The binder covers a patch of Killer protein, from Oscillatoriales, that runs along a helix and into the loops and short helix beyond it. Charged side chains lie there among valines, an isoleucine and a proline, and the binder meets them with two helices. All structures and outcomes here come from computation, and none has been measured.

Target sequence: MIQTFKNKALEKLFREGNAKGIPKELEKKTRVRLEVIDTATMIDEINIPGYRLHELKGDRQGTWSIKVSGNWRITFTFNDNNAYDIDFEDYHSFRKTKSKHSTSSVRKIA

Starting binder: DDDEIEDEIDKLVLIAVKIVRKIRRDAAEGDDDDDGADGSGISSDTVDRILSLIFMFFIELLDEFMKKKKKKKQ

Modelled complex:
């Protein structure tokens, strides 16, 4: 079950159904992925085809990532049937080696 | 196009997740003790295990579905 969010727009989307702050083209995909994360009792249950589930490396070890769209990802930690620190990250910034803050940590992106 | 395949998978996944959640909720609440003559005899922990197995099979079927659709489009 999802316990905590780092991203307020994702929290409003999941807990209240309020999609403000989420790109409209990503709203449905984001909802489905949050429901999967909330329902999962083990990490393997989040490994849906196309989600590209993987654990991050280095300083972010213990953090998992799934794809929402080609540029956007949901990141979270998963422990003992629970998900924590749900965040929304722009893969595009990370992959293009931008030294901007969007890659510096699990910031609020909302 | 390719996004349509993923959208269909997302629709199926959402349905499956809602069903799993409802079954878990009913199993946890249906443990109401007034009639121990419940034929269920199935603990909520056992229900969780069965649902996890079924969901893992469902994921495998989705993977095959996605591969088949992508191959047909190529």
């Amino acid at each position: 079950m999802i316990q905590t969010f780092k991203n307020k727009a994702l929290e409003k989307l999941f807990r209240e159904g309020n999609a403000k702050g989420i790109p409209k083209e990503l709203e449905k995909k984001t909802r489905v992925r949050l429901e999967v994360i909330d329902t999962a009792t083990m990490i393997d249950e989040i490994n849906i085809p196309g989600y590209r589930l993987h654990e991050l490396k280095g300083d972010r070890q213990g953090t998992w990532s799934i794809k929402v769209s080609g540029n956007w990802r949901i990141t979270f930690t998963f422990n003992d049937n629970n998900a924590y620190d749900i965040d929304f990250e722009d893969y595009h910034s990370f992959r293009k080696t931008k030294s901007k803050h969007s890659t510096s940590s699990v910031r609020k992106i909302a | 196009d390719d996004d349509e395949i993923e959208d269909e998978i997302d629709k199926l996944v959402l349905i499956a997740v809602k069903i799993v959640r409802k079954i878990r909720r009913d199993a946890a609440e249906g443990d109401d003790d007034d009639d121990g003559a419940d034929g269920s005899g199935i603990s909520s922990d056992t229900v969780d295990r069965i649902l996890s197995l079924i969901f893992m099979f469902f994921i495998e079927l989705l993977d095959e579905f996605m591969k088949k659709k992508k191959k047909k489009k190529q």

Mutations are always in the binder, and target residues are labelled as such. Each trial is compared with the parent sequence, the best design up to that point.

## Trial 1: Positions 21, 52 and 62

Arg21, salt-bridged to target Glu35 and Asp38, changes to Lys. On the second helix, Ser52, hydrogen-bonded to target Glu45, goes to Asn, and Leu62, against target Pro49, to Phe. The variant ranks far lower. The polar links survive, but Phe62 and Met66 lose hold of the proline, suggesting a poorer nonpolar fit.

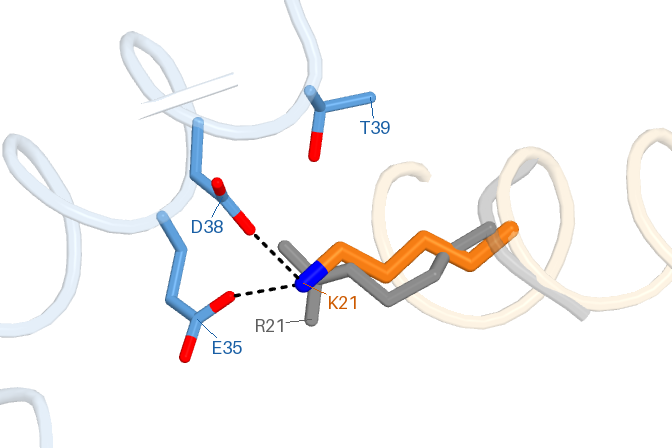
Arg21 to Lys near target Glu35, Asp38 and Thr39, with the old side chain gray, the new orange and target residues blue. Here and below, any dashes link polar atoms that lie close in one sampled model; the text counts only contacts that most of the models share.

## Trial 2: Positions 14, 56 and 66

Leu14 to Met alters a contact with target Val32 and Glu35, Met56 to Leu one with target Asp44 and Glu45, and Met66 to Thr one with target Pro49. The result ranks about level, and the parent sequence stays. Met14 and Leu56 keep their partners, as suits exchanges between similar nonpolar residues, while Thr66 only grazes the proline.

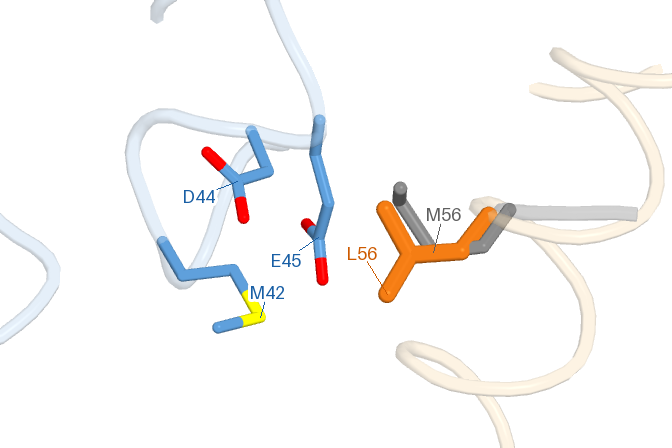
Met56 to Leu beside target Met42, Asp44 and Glu45.

## Trial 3: Positions 17, 48 and 56

Val17, resting on target Glu35, Val36 and Thr39, changes to Ile. Asp48, without a steady partner, goes to Gln, and Met56, against target Asp44 and Glu45, to Leu. This combination ranks higher and becomes the parent sequence. Ile17 and Leu56 keep the same neighbours, Gln48 and Ser52 reach target Thr41, and Asp3 pairs with target Lys29. Extra bulk at 17 or less negative charge near an acidic surface could help, but neither is isolated.

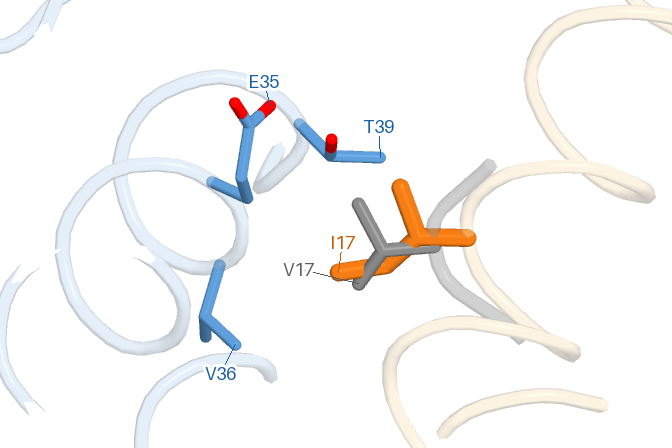
Val17 to Ile among target Glu35, Val36 and Thr39.

## Trial 4: Positions 3, 9, 10 and 62

Asp3 to Ser removes the partner of target Lys29. Asp10 to Arg replaces a residue that touches target Val32, pairs with target Arg33 and hydrogen-bonds to target Tyr51. Ile9, skimming target Ile48 and Pro49, goes to Tyr, and Leu62, on that proline, to Met. The design ranks far worse, with no reliably predicted placement. Repulsion between Arg10 and target Arg33 is one plausible cause.

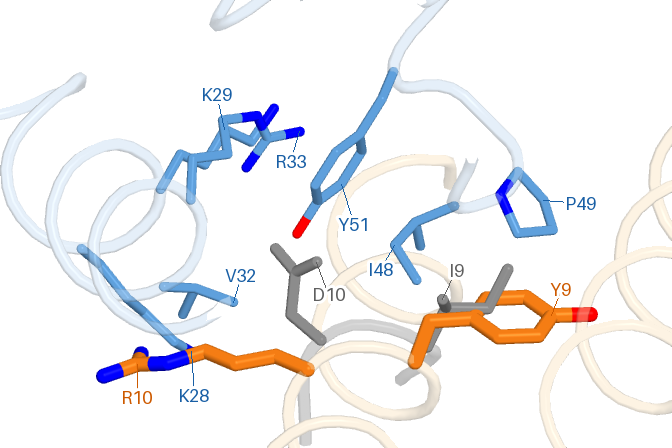
Asp10 to Arg and Ile9 to Tyr, overlaid on the parent pose near target Val32, Arg33, Ile48 and Tyr51.

## Trial 5: Positions 9, 21, 59 and 66

Ile9, at the rim, changes to Met. Lysine replaces Arg21, which bonds to target Glu35, Asp38 and Thr39; Ile59, against target Glu45 and Ile48; and Met66, on target Pro49. The ranking drops steeply. Lys21 keeps only the glutamate, and Lys59 shifts to the proline. Lysine probably matches neither arginine's broad hydrogen bonding nor isoleucine's nonpolar cover.

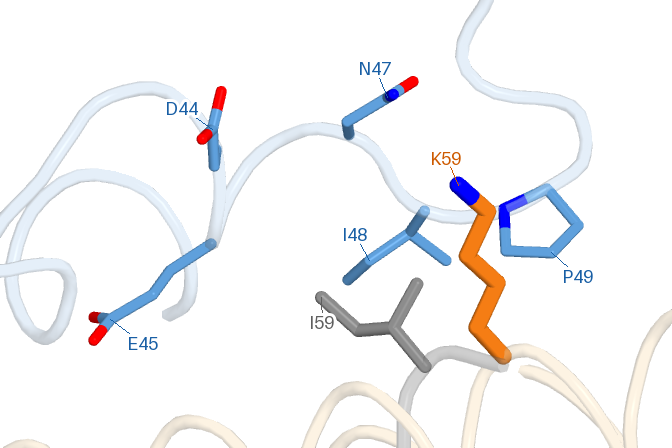
Ile59 to Lys near target Glu45, Ile48 and Pro49.

## Trial 6: Positions 9, 24, 55 and 56

The mutations are Ile9 to Val at the rim, Arg24 to Gln, Phe55 to Tyr and Leu56 to Lys. Arg24 hydrogen-bonds to the backbone of target Thr39, Phe55 lies against target Glu45 and Ile48, and Leu56 against target Asp44 and Glu45. Together they rank far lower. Gln24 loses the backbone bond, perhaps for lack of reach, and positions 55 and 56 retain only the glutamate. Despite its charge, Lys56 forms no salt bridge.

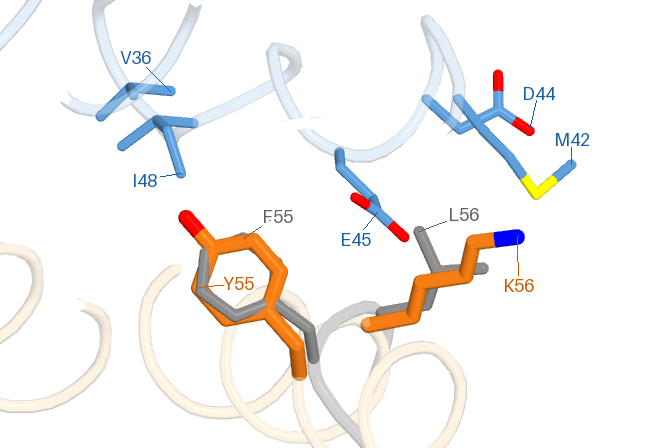
Leu56 to Lys and Phe55 to Tyr beside target Asp44, Glu45 and Ile48.

## Trial 7: Positions 10, 21 and 55

Asp10 to Ser and Arg21 to Tyr remove the charges facing target Arg33 and target Glu35 and Asp38, respectively. Phe55 to Leu shrinks the group over target Ile48. The variant ranks far worse, and its position on the target is uncertain. Losing salt bridges at separate points along the first helix may explain this.

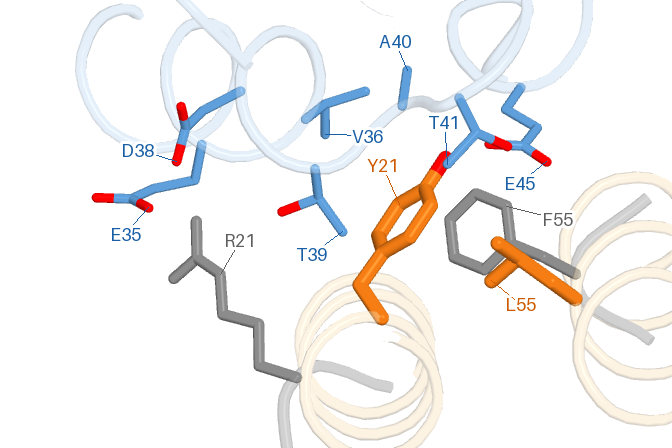
Arg21 to Tyr and Phe55 to Leu, overlaid on the parent pose near target Glu35, Asp38 and Glu45.

## Trial 8: Positions 55, 59 and 66

Phe55 and Ile59, both against target Glu45 and Ile48, change to Arg and Asn, while Met66, on target Pro49, goes to Val. This design ranks lower. Arg55 bonds to target Thr39 and Glu45, Asn59 finds the glutamate's backbone, and Val66 keeps the proline. Neither polar newcomer covers target Ile48, so the new bonds may not repay the lost nonpolar burial.

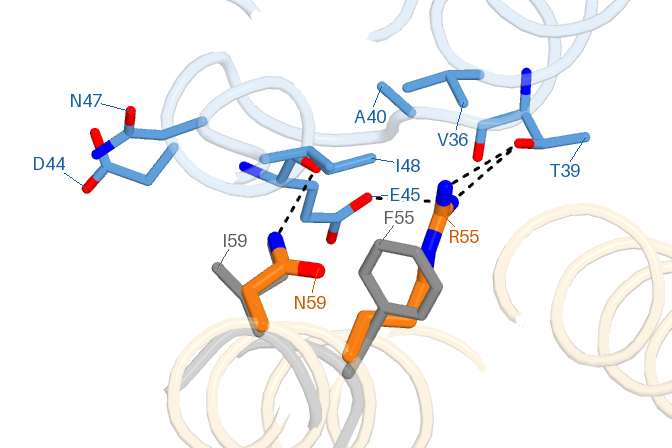
Ile59 to Asn and Phe55 to Arg near target Thr39, Glu45 and Ile48.

## Trial 9: Positions 10, 14 and 24

Asp10, the partner of target Arg33, changes to Asn. Leu14, against target Val32 and Glu35, goes to Phe, and Arg24, bonded to target Thr39, to Tyr. A much lower ranking follows, without a dependable model of the complex. Asparagine keeps aspartate's shape but not its charge, though either new ring could also be responsible.

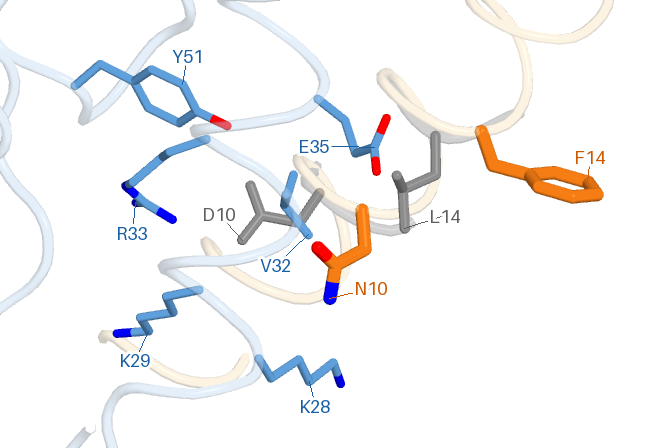
Asp10 to Asn and Leu14 to Phe, overlaid on the parent pose near target Val32, Arg33 and Glu35.

## Trial 10: Positions 14, 24, 48 and 63

Leu14 to Met is tried again by target Val32 and Glu35. Arg24 to Thr and Gln48 to Ser shorten the residues touching target Thr39 and Thr41, and Asp63, grazing target Pro49, goes to Ile. The set ranks far worse. Met14 holds its contacts and Ile63 settles on the proline, but Thr24 and Ser48 lose the target, making them the likelier causes.

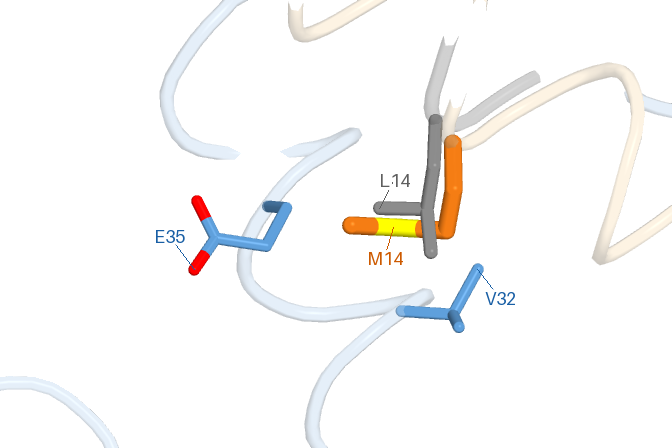
Leu14 to Met beside target Val32 and Glu35.

## Trial 11: Positions 10, 17 and 63

Asp10, linked to target Arg33 and Tyr51, changes to Ser. Ile17, on target Glu35, Val36 and Thr39, goes to Leu, and Asp63, at the edge of target Pro49, to Glu. The variant ranks well below the parent sequence, by a wide margin. Ser10 makes neither polar link, and Leu17 loses the glutamate. Arg24 gains a salt bridge to target Glu45, apparently too little to compensate.

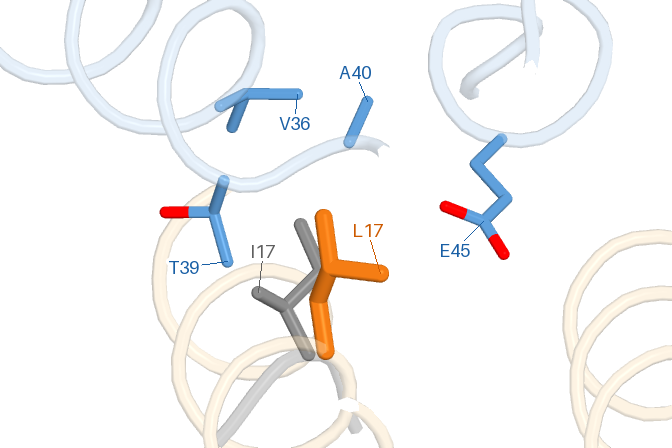
Ile17 to Leu near target Val36 and Thr39, with the parent binder overlaid on the new pose.

## Trial 12: Positions 11, 17 and 55

Lys11, which has no steady partner, changes to Phe. Ile17, on target Glu35, Val36 and Thr39, returns to Val, and Phe55, on target Glu45 and Ile48, goes to Tyr. The design ranks worse. Phe11 stays unengaged and Val17 keeps its neighbours, but Tyr55 again lets go of the isoleucine, hinting that the hydroxyl fits poorly here.

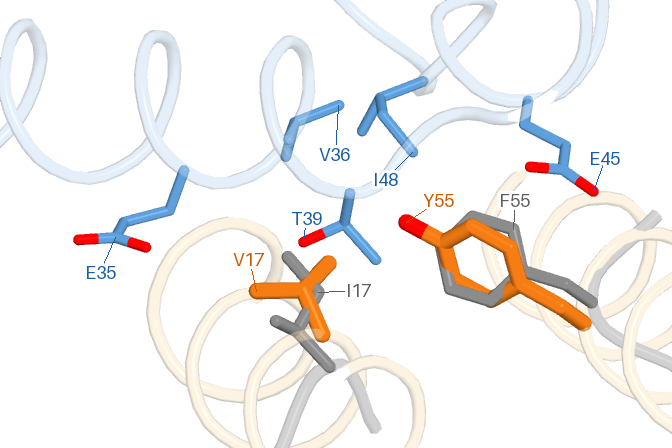
Ile17 to Val and Phe55 to Tyr near target Val36, Thr39, Glu45 and Ile48.

## Trial 13: Positions 7, 14, 33 and 69

Asp7, now only brushing target Lys29, changes to Ala, and Leu14, against target Val32 and Glu35, to Met. Asp33 to Ala and Lys69 to Glu alter residues without steady target contact. The variant ranks better and is carried forward as the parent sequence. Met14 keeps the same partners, the other new residues make no lasting contact, and Gln48 leaves target Thr41. These contacts do not explain the gain.

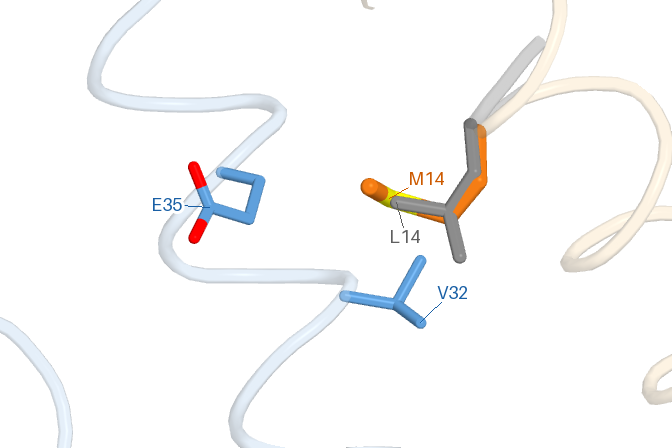
Leu14 to Met next to target Val32 and Glu35.

## Trial 14: Positions 6, 14 and 59

Glu6, skimming target Gly50 and Lys67, changes to Met. Phenylalanine replaces both Met14, on target Val32 and Glu35, and Ile59, on target Glu45 and Ile48. The result ranks far lower. Met6 and Phe59 spread over the loop around target Pro49, but Phe14 loses contact and Phe55 leaves target Ile48. The added bulk may disturb the existing fit.

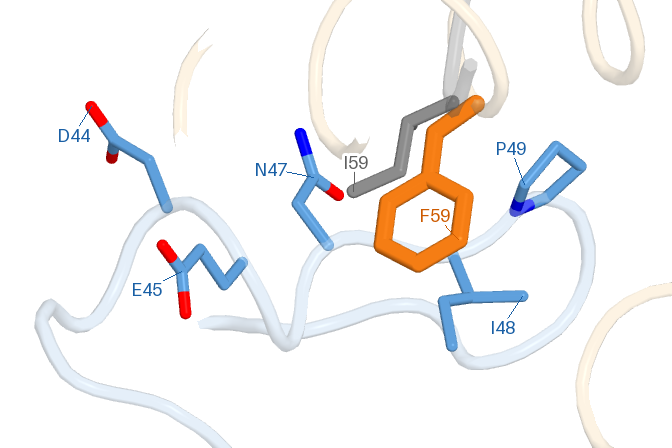
Ile59 to Phe beside target Glu45, Asn47, Ile48 and Pro49.

## Trial 15: Positions 6, 10 and 55

Glu6 to Ala trims the rim near target Lys67, Asp10 to Ser removes the partner of target Arg33, and Phe55 to Tyr alters the ring on target Ile48. The combination ranks far worse, and no trustworthy pose emerges. Ser10 and Tyr55 each lost contacts earlier, so either may contribute.

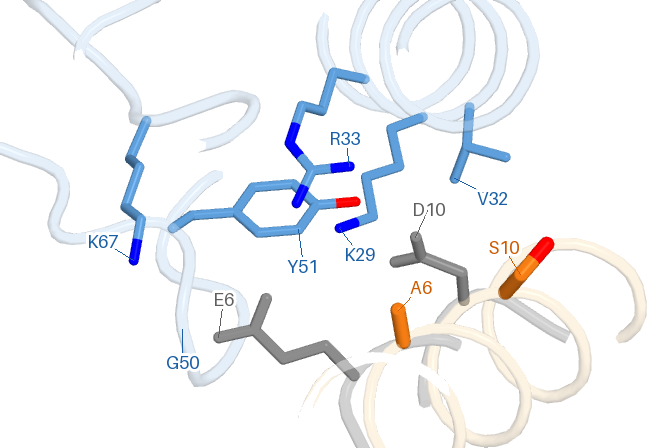
Asp10 to Ser and Glu6 to Ala, overlaid on the parent pose near target Arg33, Tyr51 and Lys67.

## Trial 16: Positions 10, 21, 23 and 64

Asp10 to Ser and Arg21 to Lys change the salt-bridge partners of target Arg33 and of target Glu35 and Asp38. Ile23 to Pro and Glu64 to Ala involve no steady contact. The ranking falls sharply, and the binder cannot be placed with confidence. Beyond the missing aspartate, proline may distort the first helix just before Arg24.

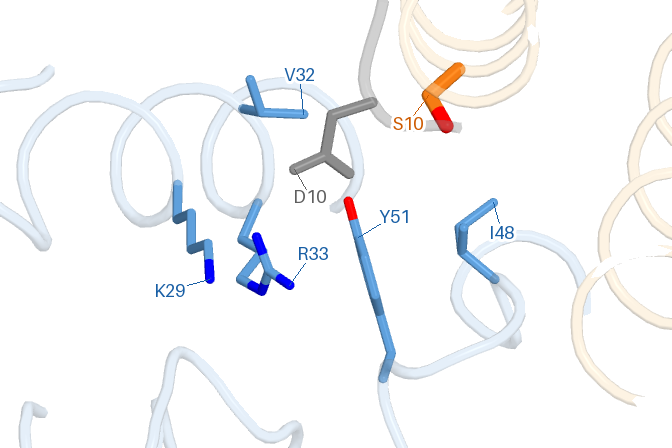
Asp10 to Ser, overlaid on the parent pose near target Val32, Arg33 and Tyr51.

## Trial 17: Positions 6, 24 and 52

Glu6, near target Gly50 and Lys67, changes to Leu. Arg24, bonded to the backbone of target Thr39, goes to Glu, and Ser52, bonded to target Glu45, to Asn. This variant ranks far lower, with its docking unresolved. Glutamate cannot donate arginine's hydrogen bond and may be repelled by nearby target acids.

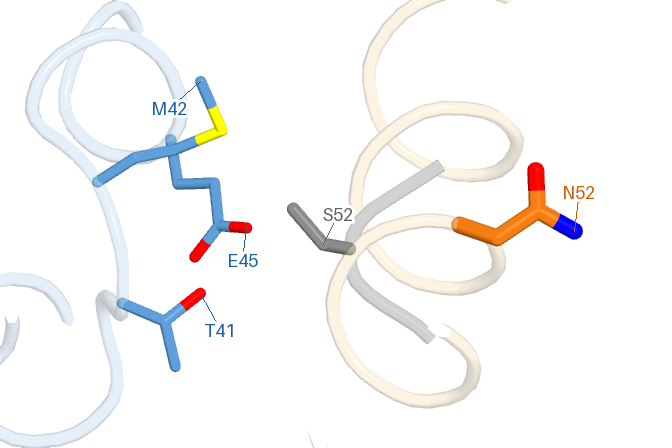
Ser52 to Asn, overlaid on the parent pose near target Thr41, Met42 and Glu45.

## Trial 18: Positions 20, 55, 59 and 62

Val20, grazing target Thr39, changes to Asp. Phe55 to Met and Ile59 to Leu reshape the cover over target Glu45 and Ile48, and Leu62 to Ala cuts back the contact with target Pro49. The design ranks far worse and yields no reliable arrangement. A thinner nonpolar face and an added charge are both plausible causes.

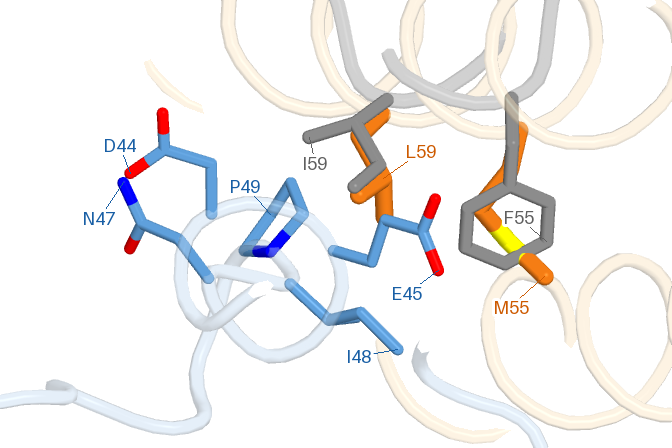
Ile59 to Leu and Phe55 to Met, overlaid on the parent pose near target Glu45, Ile48 and Pro49.

## What the target asks of a binder

The best design comes from trial 13 and ranks above the start, with a confidently predicted interface. It carries Ile17, Gln48 and Leu56 from trial 3, plus Ala7, Met14, Ala33 and Glu69.

Final binder: DDDEIEAEIDKLVMIAIKIVRKIRRDAAEGDDADDGADGSGISSDTVQRILSLIFLFFIELLDEFMKKEKKKKQ

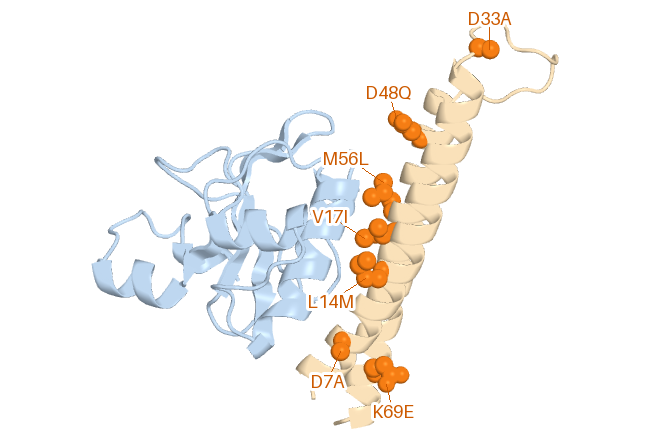
The final complex, with the target pale blue, the binder pale orange and side chains changed from the start as orange spheres.

Because mutations always came in groups, individual preferences remain inferences. On the first helix, the predictions favor Asp10 facing target Arg33 and Tyr51, Arg21 facing target Glu35 and Asp38, and Arg24 reaching the backbone of target Thr39. Every variant that replaces one of these ranks far lower. Between them, Met or Leu at 14 and Ile at 17 suit the surface around target Val32 and Val36.

On the second helix, the predictions favor a small hydrogen-bonding Ser52 by target Glu45, followed by a nonpolar face: Phe55 and Ile59 over target Ile48, Leu or Met at 56, and Leu62 with Met66 on target Pro49. They argue against Phe at 14, polar groups at 55 or 59, and trading these established contacts for new ones at the rim.